# Substitutions in a nanobody directed at endoribonuclease YbeY

This site on the bacterial endoribonuclease YbeY mixes acidic and polar side chains with aromatic and aliphatic ones, spread mostly over helices and loops. A binder must cover the nonpolar surface while compensating the polar groups that it shields from water.

Target sequence: MISLSINYKVKMPLIFGGFLKKISKVTSTKLKVKKEMDVSLVFVGEMRMKKLNAIYRGQDEVTDVLSFGEVNEIVICFKQAKRQATSSDTSIKQEVGFLFSHGLLHLLGYTHNTGSKYKKMIGLQEDILKKSLKS

Starting nanobody: QVQLQESGGGLVQAGGSLRLSCAASGYTVSKYVNGWYRQAPGKEREFVAAIFTDGNTVYADSVKGRFTISRDNAKNTVYLQMNSLKPEDTAVYYCAARRSPSGRVLYWGQGTQVTVSS

Modelled complex:
């Protein structure tokens, strides 16, 4: 069971909370997560994300999502997600959900250091998003 | 405005080599995850290779050891060196860019045909 806490460090629509909790439930069911798992999701601005990415990934630039396994925390840059939604011709809701599902998969031990693992992660993200968009 | 333009495709005999190029404009290739995908007639588009921002590369099992993805940051260009080509490598090859490994493909090229004759 995945319990989700959401913290908004930037101004953004708050209507995503129910959807993000559904993504957590769908992920927990699909991957048969047995232990109680408390996940923190934080939405940040570009400056905070750039700093975090520089400190923890050695890259002094904005990225879209970071995951921190020791504290079960996922950090999403909302402005970057907005740009990515526009560029990929999808909704902000879908892009945020896609990025959040990626972060959850990393917390569950998935990686993308081989081509087959990369393909598997993307496929899982797509499937979780599809199931979570159903009423 | 982002554009990705593939080139270097063509007809080649089995066992031969081709080098595909993807000239990018409107973004900096070294700051994105760049990749190659391919689609054979009647089949789904499939992953071939990606190069991440840190320079790490990943490959589909079917091409590992034969294909090499690389980039030239000064030319803002991504390459796919294809060696030991087989008839099953016949497809339209697309270059693609993602902001990170986690996101969707943001930009697709138009594709370049590779045909491998037996």
């Amino acid at each position: 069971m995945i319990s989700l806490s959401i913290n908004y460090k930037v101004k953004m629509p708050l209507i995503f909370g129910g959807f993000l909790k559904k993504i957590s439930k769908v992920t927990s069911t699909k991957l048969k997560v047995k232990k109680e798992m408390d996940v923190s999701l934080v939405f940040v601005g570009e400056m905070r994300m750039k700093k975090l990415n520089a400190i923890y990934r050695g890259q002094d630039e904005v990225t879209d999502v970071l995951s921190f396994g020791e504290v079960n925390e996922i950090v999403i840059c909302f402005k970057q997600a907005k740009r990515q939604a526009t560029s990929s011709d999808t909704s902000i809701k879908q892009e945020v959900g896609f990025l959040f599902s990626h972060g959850l998969l990393h917390l569950l031990g998935y990686t993308h250091n081989t081509g087959s693992k990369y393909k598997k992660m993307i496929g899982l993200q797509e499937d979780i998003l599809k199931k979570s968009l159903k009423s | 405005q982002v554009q990705l333009q593939e080139s270097g495709g063509g007809l080649v005999q089995a066992g031969g080599s081709l080098r595909l190029s993807c000239a990018a404009s409107g973004y900096t290739v070294s700051k994105y995850v760049n990749g190659w995908y391919r689609q054979a007639p009647g089949k789904e588009r499939e992953f071939v290779a990606a190069i991440f921002t840190d320079g790490n590369t990943v490959y589909a099992d079917s091409v590992k050891g034969r294909f090499t993805i690389s980039r030239d940051n000064a030319k803002n260009t991504v390459y796919l060196q294809m060696n030991s080509l087989k008839p099953e490598d016949t497809a339209v090859y697309y270059c693609a860019a993602r902001r990170s490994p986690s996101g969707r493909v943001l930009y697709w090229g138009q594709g370049t045909q590779v045909t491998v004759s037996s």

All structures and binding outcomes here come from computation, not experiment. Residues are numbered sequentially along each chain, without an antibody scheme. Each design is compared with the template, the best design so far.

## Design 1: S102Q and L106P

In the binder's CDR3, Ser102 hydrogen-bonds to target Asp64, touches His102 and forms a backbone hydrogen bond to Gln125. Binder Leu106 rests on target Gln84 and Ser87. When S102Q and L106P are made together, a large impairment of binding is predicted.

The variant cannot be placed reliably on the target. Glutamine may be too long, or proline may distort the loop, but their effects are not separated.

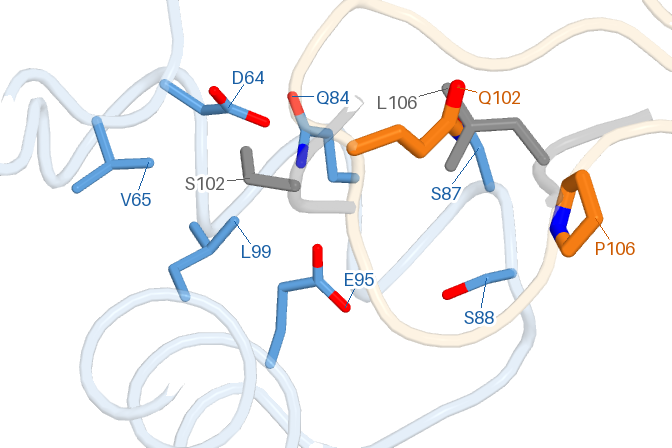
S102Q and L106P overlaid on the template's pose, with old side chains gray, new ones orange and target residues, including Asp64, Gln84 and Ser87, blue. In every panel, a dashed line is a polar contact in that particular model; the description keeps to bonds found in a majority of the models.

## Design 2: K31N and G103E

K31N replaces a CDR1 lysine lying against target Glu61, and G103E a CDR3 glycine grazing target Asp64, Gln84, Glu95, Phe98 and Leu99. In predicted binding, the template holds a large advantage.

No dependable complex emerges. A carboxylate near target Asp64 and Glu95 could be both crowded and repelled, although losing the lysine may also matter.

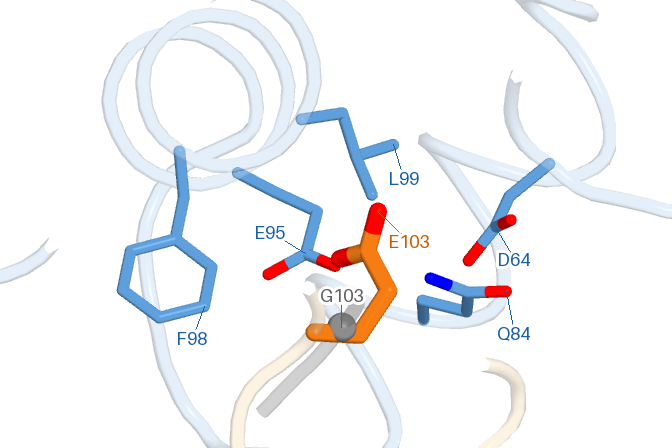
G103E overlaid on the template's pose, among target Asp64, Gln84, Glu95, Phe98 and Leu99.

## Design 3: V58I and R104Y

Binder Val58, in CDR2, contacts target Asn113, Thr114 and Gly115, while Arg104, in CDR3, meets target Phe98. The variant carrying V58I and R104Y shows a computed gain in affinity and becomes the template.

Ile58 keeps the valine's contacts and reaches target Tyr118, which binder Phe52 no longer touches. Tyr104 lies against target Thr90, Glu95 and Phe98. Broader packing plausibly explains the gain, though neither substitution can be credited alone.

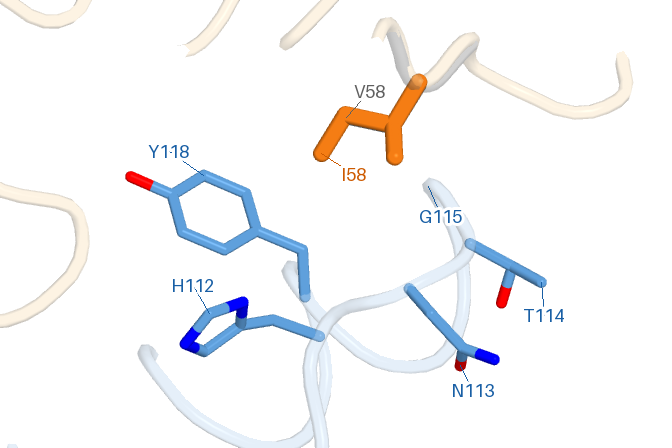
V58I beside target His112, Asn113, Thr114, Gly115 and Tyr118.

## Design 4: G103S

G103S adds a small side chain where binder Gly103 skims target Asp64, Glu95, Phe98 and Leu99. The model indicates a weaker interface, so glycine stays.

Ser103 makes only marginal contact with those residues and target Gln84, and binder Tyr107 loses its contact with target Ser87. Serine may displace the loop without gaining a useful interaction.

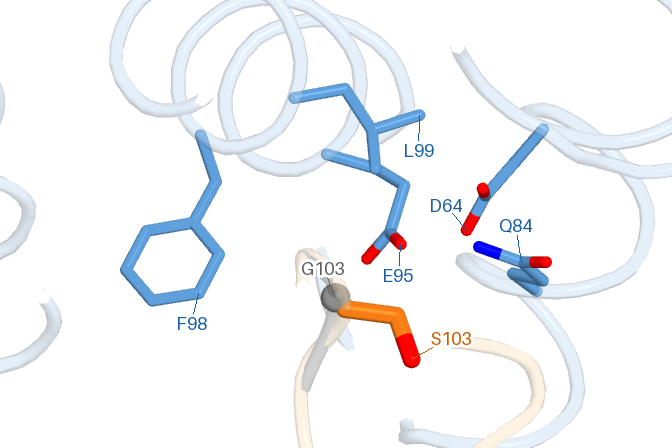
G103S among target Asp64, Gln84, Glu95, Phe98 and Leu99.

## Design 5: V33F

V33F enlarges a binder CDR1 residue that has no steady target contact. According to the model, it likely enhances binding, and it is carried forward.

Phe33 packs against target Tyr118, and binder Phe52 gains contact with target His112. The ring appears to span a gap that valine cannot, bringing aromatic surface to the target's tyrosine.

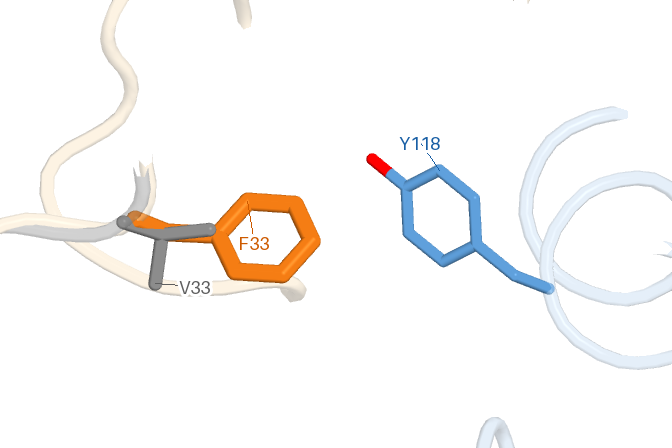
V33F beside target Tyr118.

## Design 6: G103S

G103S now enters the Phe33 template, where binder Gly103 lightly brushes target Asp64, Gln84, Glu95, Phe98 and Leu99. Introduced here, it is predicted to impair binding severely and is discarded.

Serine has the same faint contacts, so these do not explain the loss. The loop may need a backbone conformation that only glycine adopts easily, which would fit the glutamate design too.

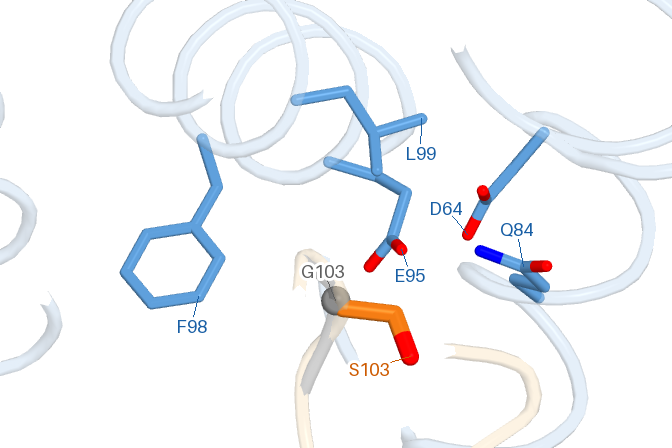
G103S with target Asp64, Gln84, Glu95, Phe98 and Leu99.

## Design 7: F52Y

F52Y adds a hydroxyl to the binder's CDR2 ring that touches target His112. What follows is a large impairment of predicted binding, and the template stands.

The model finds no convincing arrangement for the pair. The hydroxyl may lack room or a hydrogen-bond partner beside this target loop.

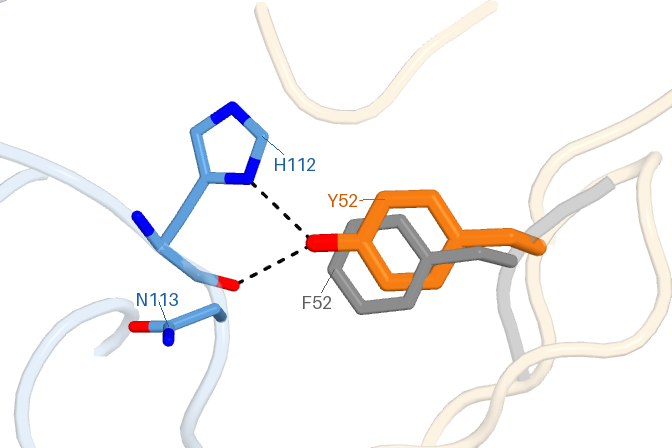
F52Y beside target His112 and Asn113.

## Design 8: T53N and L106R

T53N replaces the CDR2 threonine that hydrogen-bonds to target Gln59, and L106R the leucine resting on target Gln84 and Ser87. The computed comparison strongly favors the template.

The variant's placement is uncertain. Asparagine may miss threonine's hydrogen-bond geometry, or a long, charged arginine may fit poorly in leucine's place.

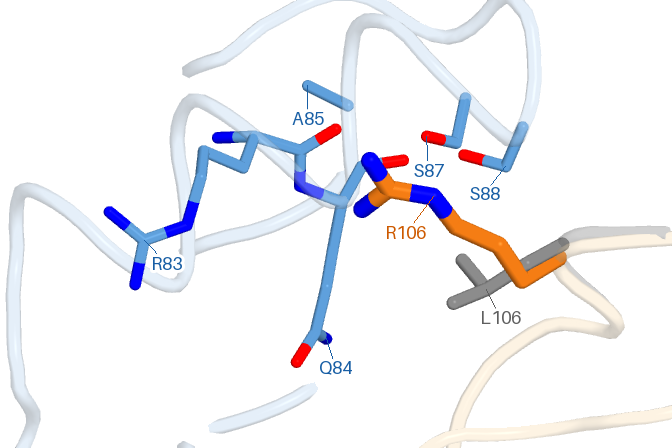
L106R overlaid on the template's pose, near target Arg83, Gln84, Ser87 and Ser88.

## Design 9: R98L and R99E

In the binder's CDR3, Arg98 hydrogen-bonds to target Tyr118. Its neighbor Arg99 hydrogen-bonds to the backbone of target Val62 and contacts Gln84. With R98L and R99E, the variant shows a large loss in predicted affinity and is set aside.

No reliable complex is obtained. Neither new side chain can donate those hydrogen bonds, and glutamate may be repelled by target Glu61 and Asp64.

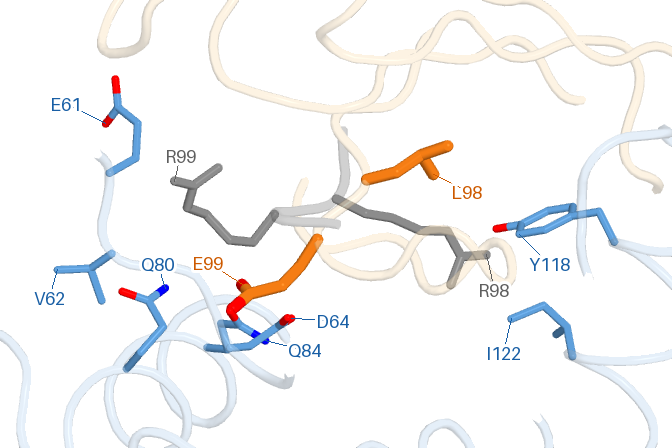
R98L and R99E overlaid on the template's pose, near target Glu61, Val62, Asp64, Gln84 and Tyr118.

## Design 10: S100T

S100T adds a methyl group to the CDR3 serine that hydrogen-bonds to target Asp64. The modelled interface weakens, and serine is retained.

Thr100 keeps the bond and packs against the same aspartate, while binder Tyr104 gains target Gln94. However, binder Lys31, Phe47 and Thr53 lose interactions with target Glu61, Lys119 and Gln59, respectively. The branched side chain may shift the nanobody enough to disturb distant contacts.

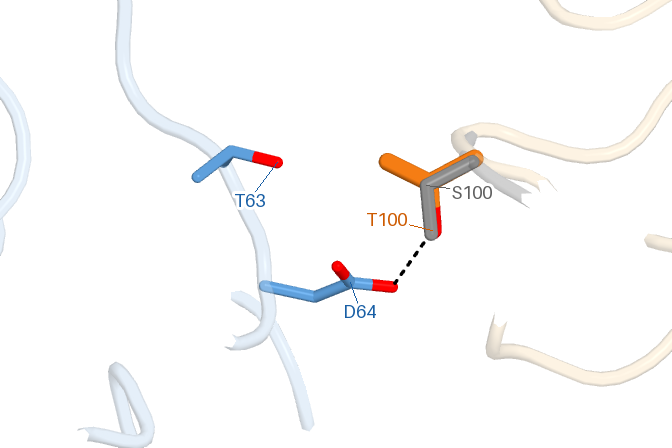
S100T beside target Thr63 and Asp64.

## Design 11: Y104F and L106Y

Y104F removes the hydroxyl from the ring contacting target Thr90, Glu95 and Phe98, and L106Y enlarges the leucine on target Gln84 and Ser87. The model suggests that the pair greatly diminishes binding, so neither is kept.

Phe104 adds target Gln94 and Leu129, and binder Tyr37 and Tyr107 gain hydrogen bonds to target Tyr118 and Ser87, respectively. Yet binder Tyr106 only grazes target Ser88, and binder Ser102 loses its backbone bond to target Gln125. How CDR3 is seated may matter more than the added contacts.

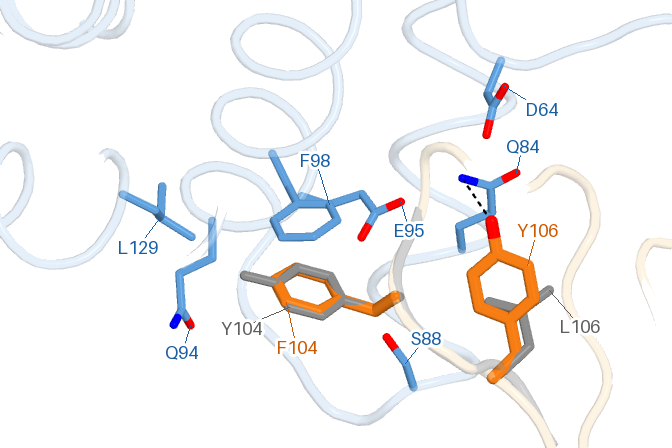
Y104F and L106Y with target Gln84, Ser88, Gln94, Glu95, Phe98 and Leu129.

## Design 12: R99L

Binder Arg99 hydrogen-bonds to the backbone of target Val62 and lies against Gln84. Introduced alone, R99L sharply impairs predicted binding and is not adopted.

The variant has no well-defined position on the target. As with glutamate, the likely cost is the loss of a long, positive hydrogen-bond donor beside an acidic loop.

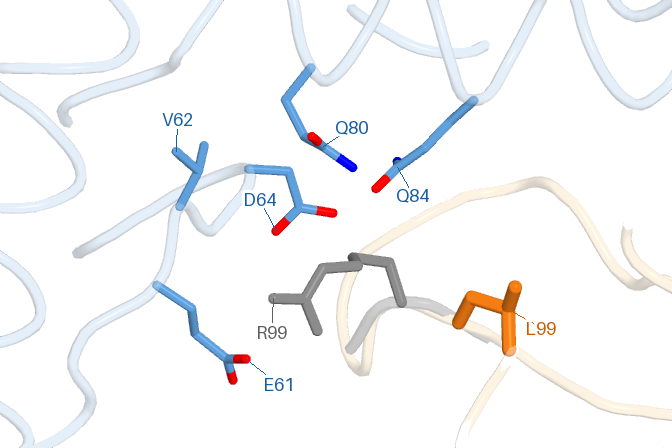
R99L among target Glu61, Val62, Asp64, Gln80 and Gln84.

## Design 13: S102A

Binder Ser102 hydrogen-bonds to target Asp64, touches His102 and bonds through its backbone to Gln125. S102A removes its hydroxyl. The predicted result is enhanced binding, and the variant becomes the template.

Ala102 gives up the bond to target Asp64 but keeps the other interactions. The hydroxyl may cost more to desolvate than its bond repays, and alanine, unlike glutamine, needs no extra room.

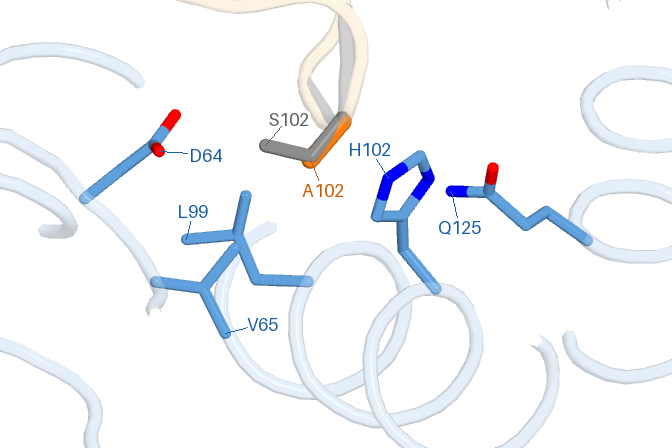
S102A among target Asp64, Val65, Leu99, His102 and Gln125.

## Design 14: R98Q and L106F

R98Q replaces the arginine bonded to target Tyr118, and L106F the leucine against target Gln84 and Ser87. In modelled binding, the template leads by a wide margin.

No trustworthy structure results. Glutamine may fall short of the tyrosine, or phenylalanine may crowd the target helix.

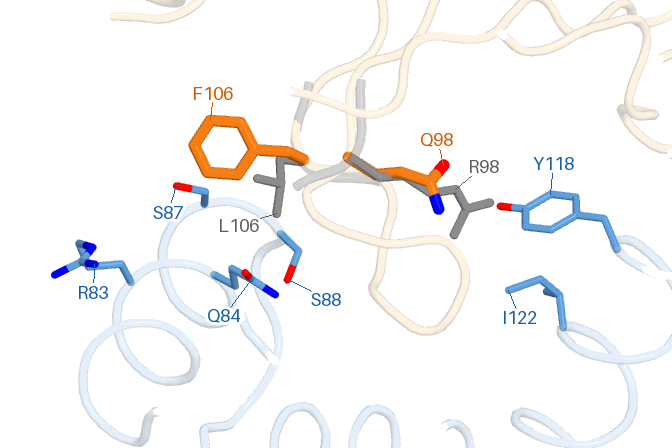
R98Q and L106F overlaid on the template's pose, near target Gln84, Ser87, Tyr118 and Ile122.

## Design 15: F33Y and P101R

Binder Phe33 contacts target Tyr118, and Pro101, in CDR3, rests on target His112. The variant with F33Y and P101R shows a large computed loss in affinity and is dropped.

Its binding mode is unresolved. Arginine adds bulk and removes proline's backbone constraint, while the new hydroxyl may be poorly accommodated. Either could be responsible.

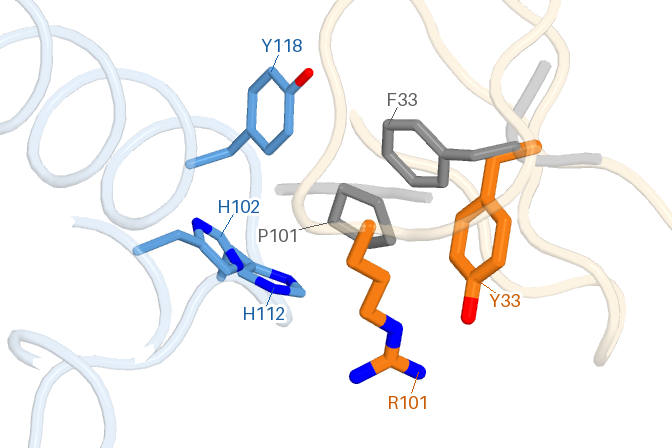
F33Y and P101R with target His102, His112 and Tyr118.

## V33F, V58I, S102A and R104Y together

Design 13 is the best overall, with a confidently modelled interface and far better predicted binding than the starting nanobody.

Final sequence: QVQLQESGGGLVQAGGSLRLSCAASGYTVSKYFNGWYRQAPGKEREFVAAIFTDGNTIYADSVKGRFTISRDNAKNTVYLQMNSLKPEDTAVYYCAARRSPAGYVLYWGQGTQVTVSS

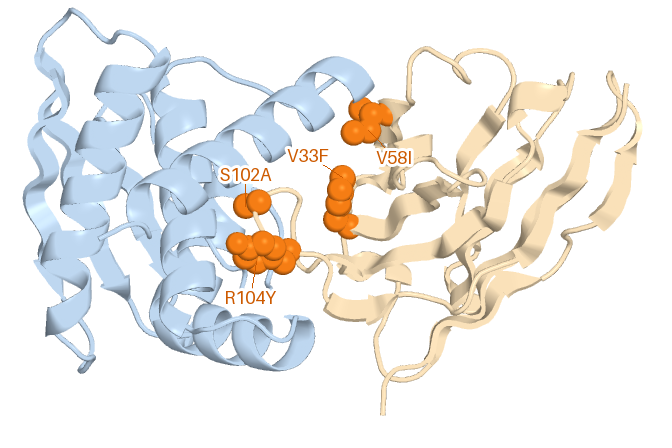
The final complex, with the target pale blue, the binder pale orange and side chains that differ from the start as orange spheres.

The predictions favor nonpolar packing around target Tyr118, supplied by binder Phe33, Ile58 and framework Phe47, and against target His112, supplied by binder Phe52 and Pro101. In CDR3 they favor small residues (Ser100, Ala102 and Gly103), followed by Tyr104 against target Phe98 and Leu106 against target Gln84 and Ser87. The favored polar anchors are binder Arg99 to the target Val62 backbone, Ser100 to target Asp64, Arg98 to target Tyr118, Thr53 to target Gln59 and a Lys31 salt bridge to target Glu61.

In the binder, the predictions argue against a side chain at 103, branching at 100, a hydroxyl on Phe52 and removal of Arg99. They also favor keeping Arg98 and Leu106, although that evidence comes only from paired substitutions.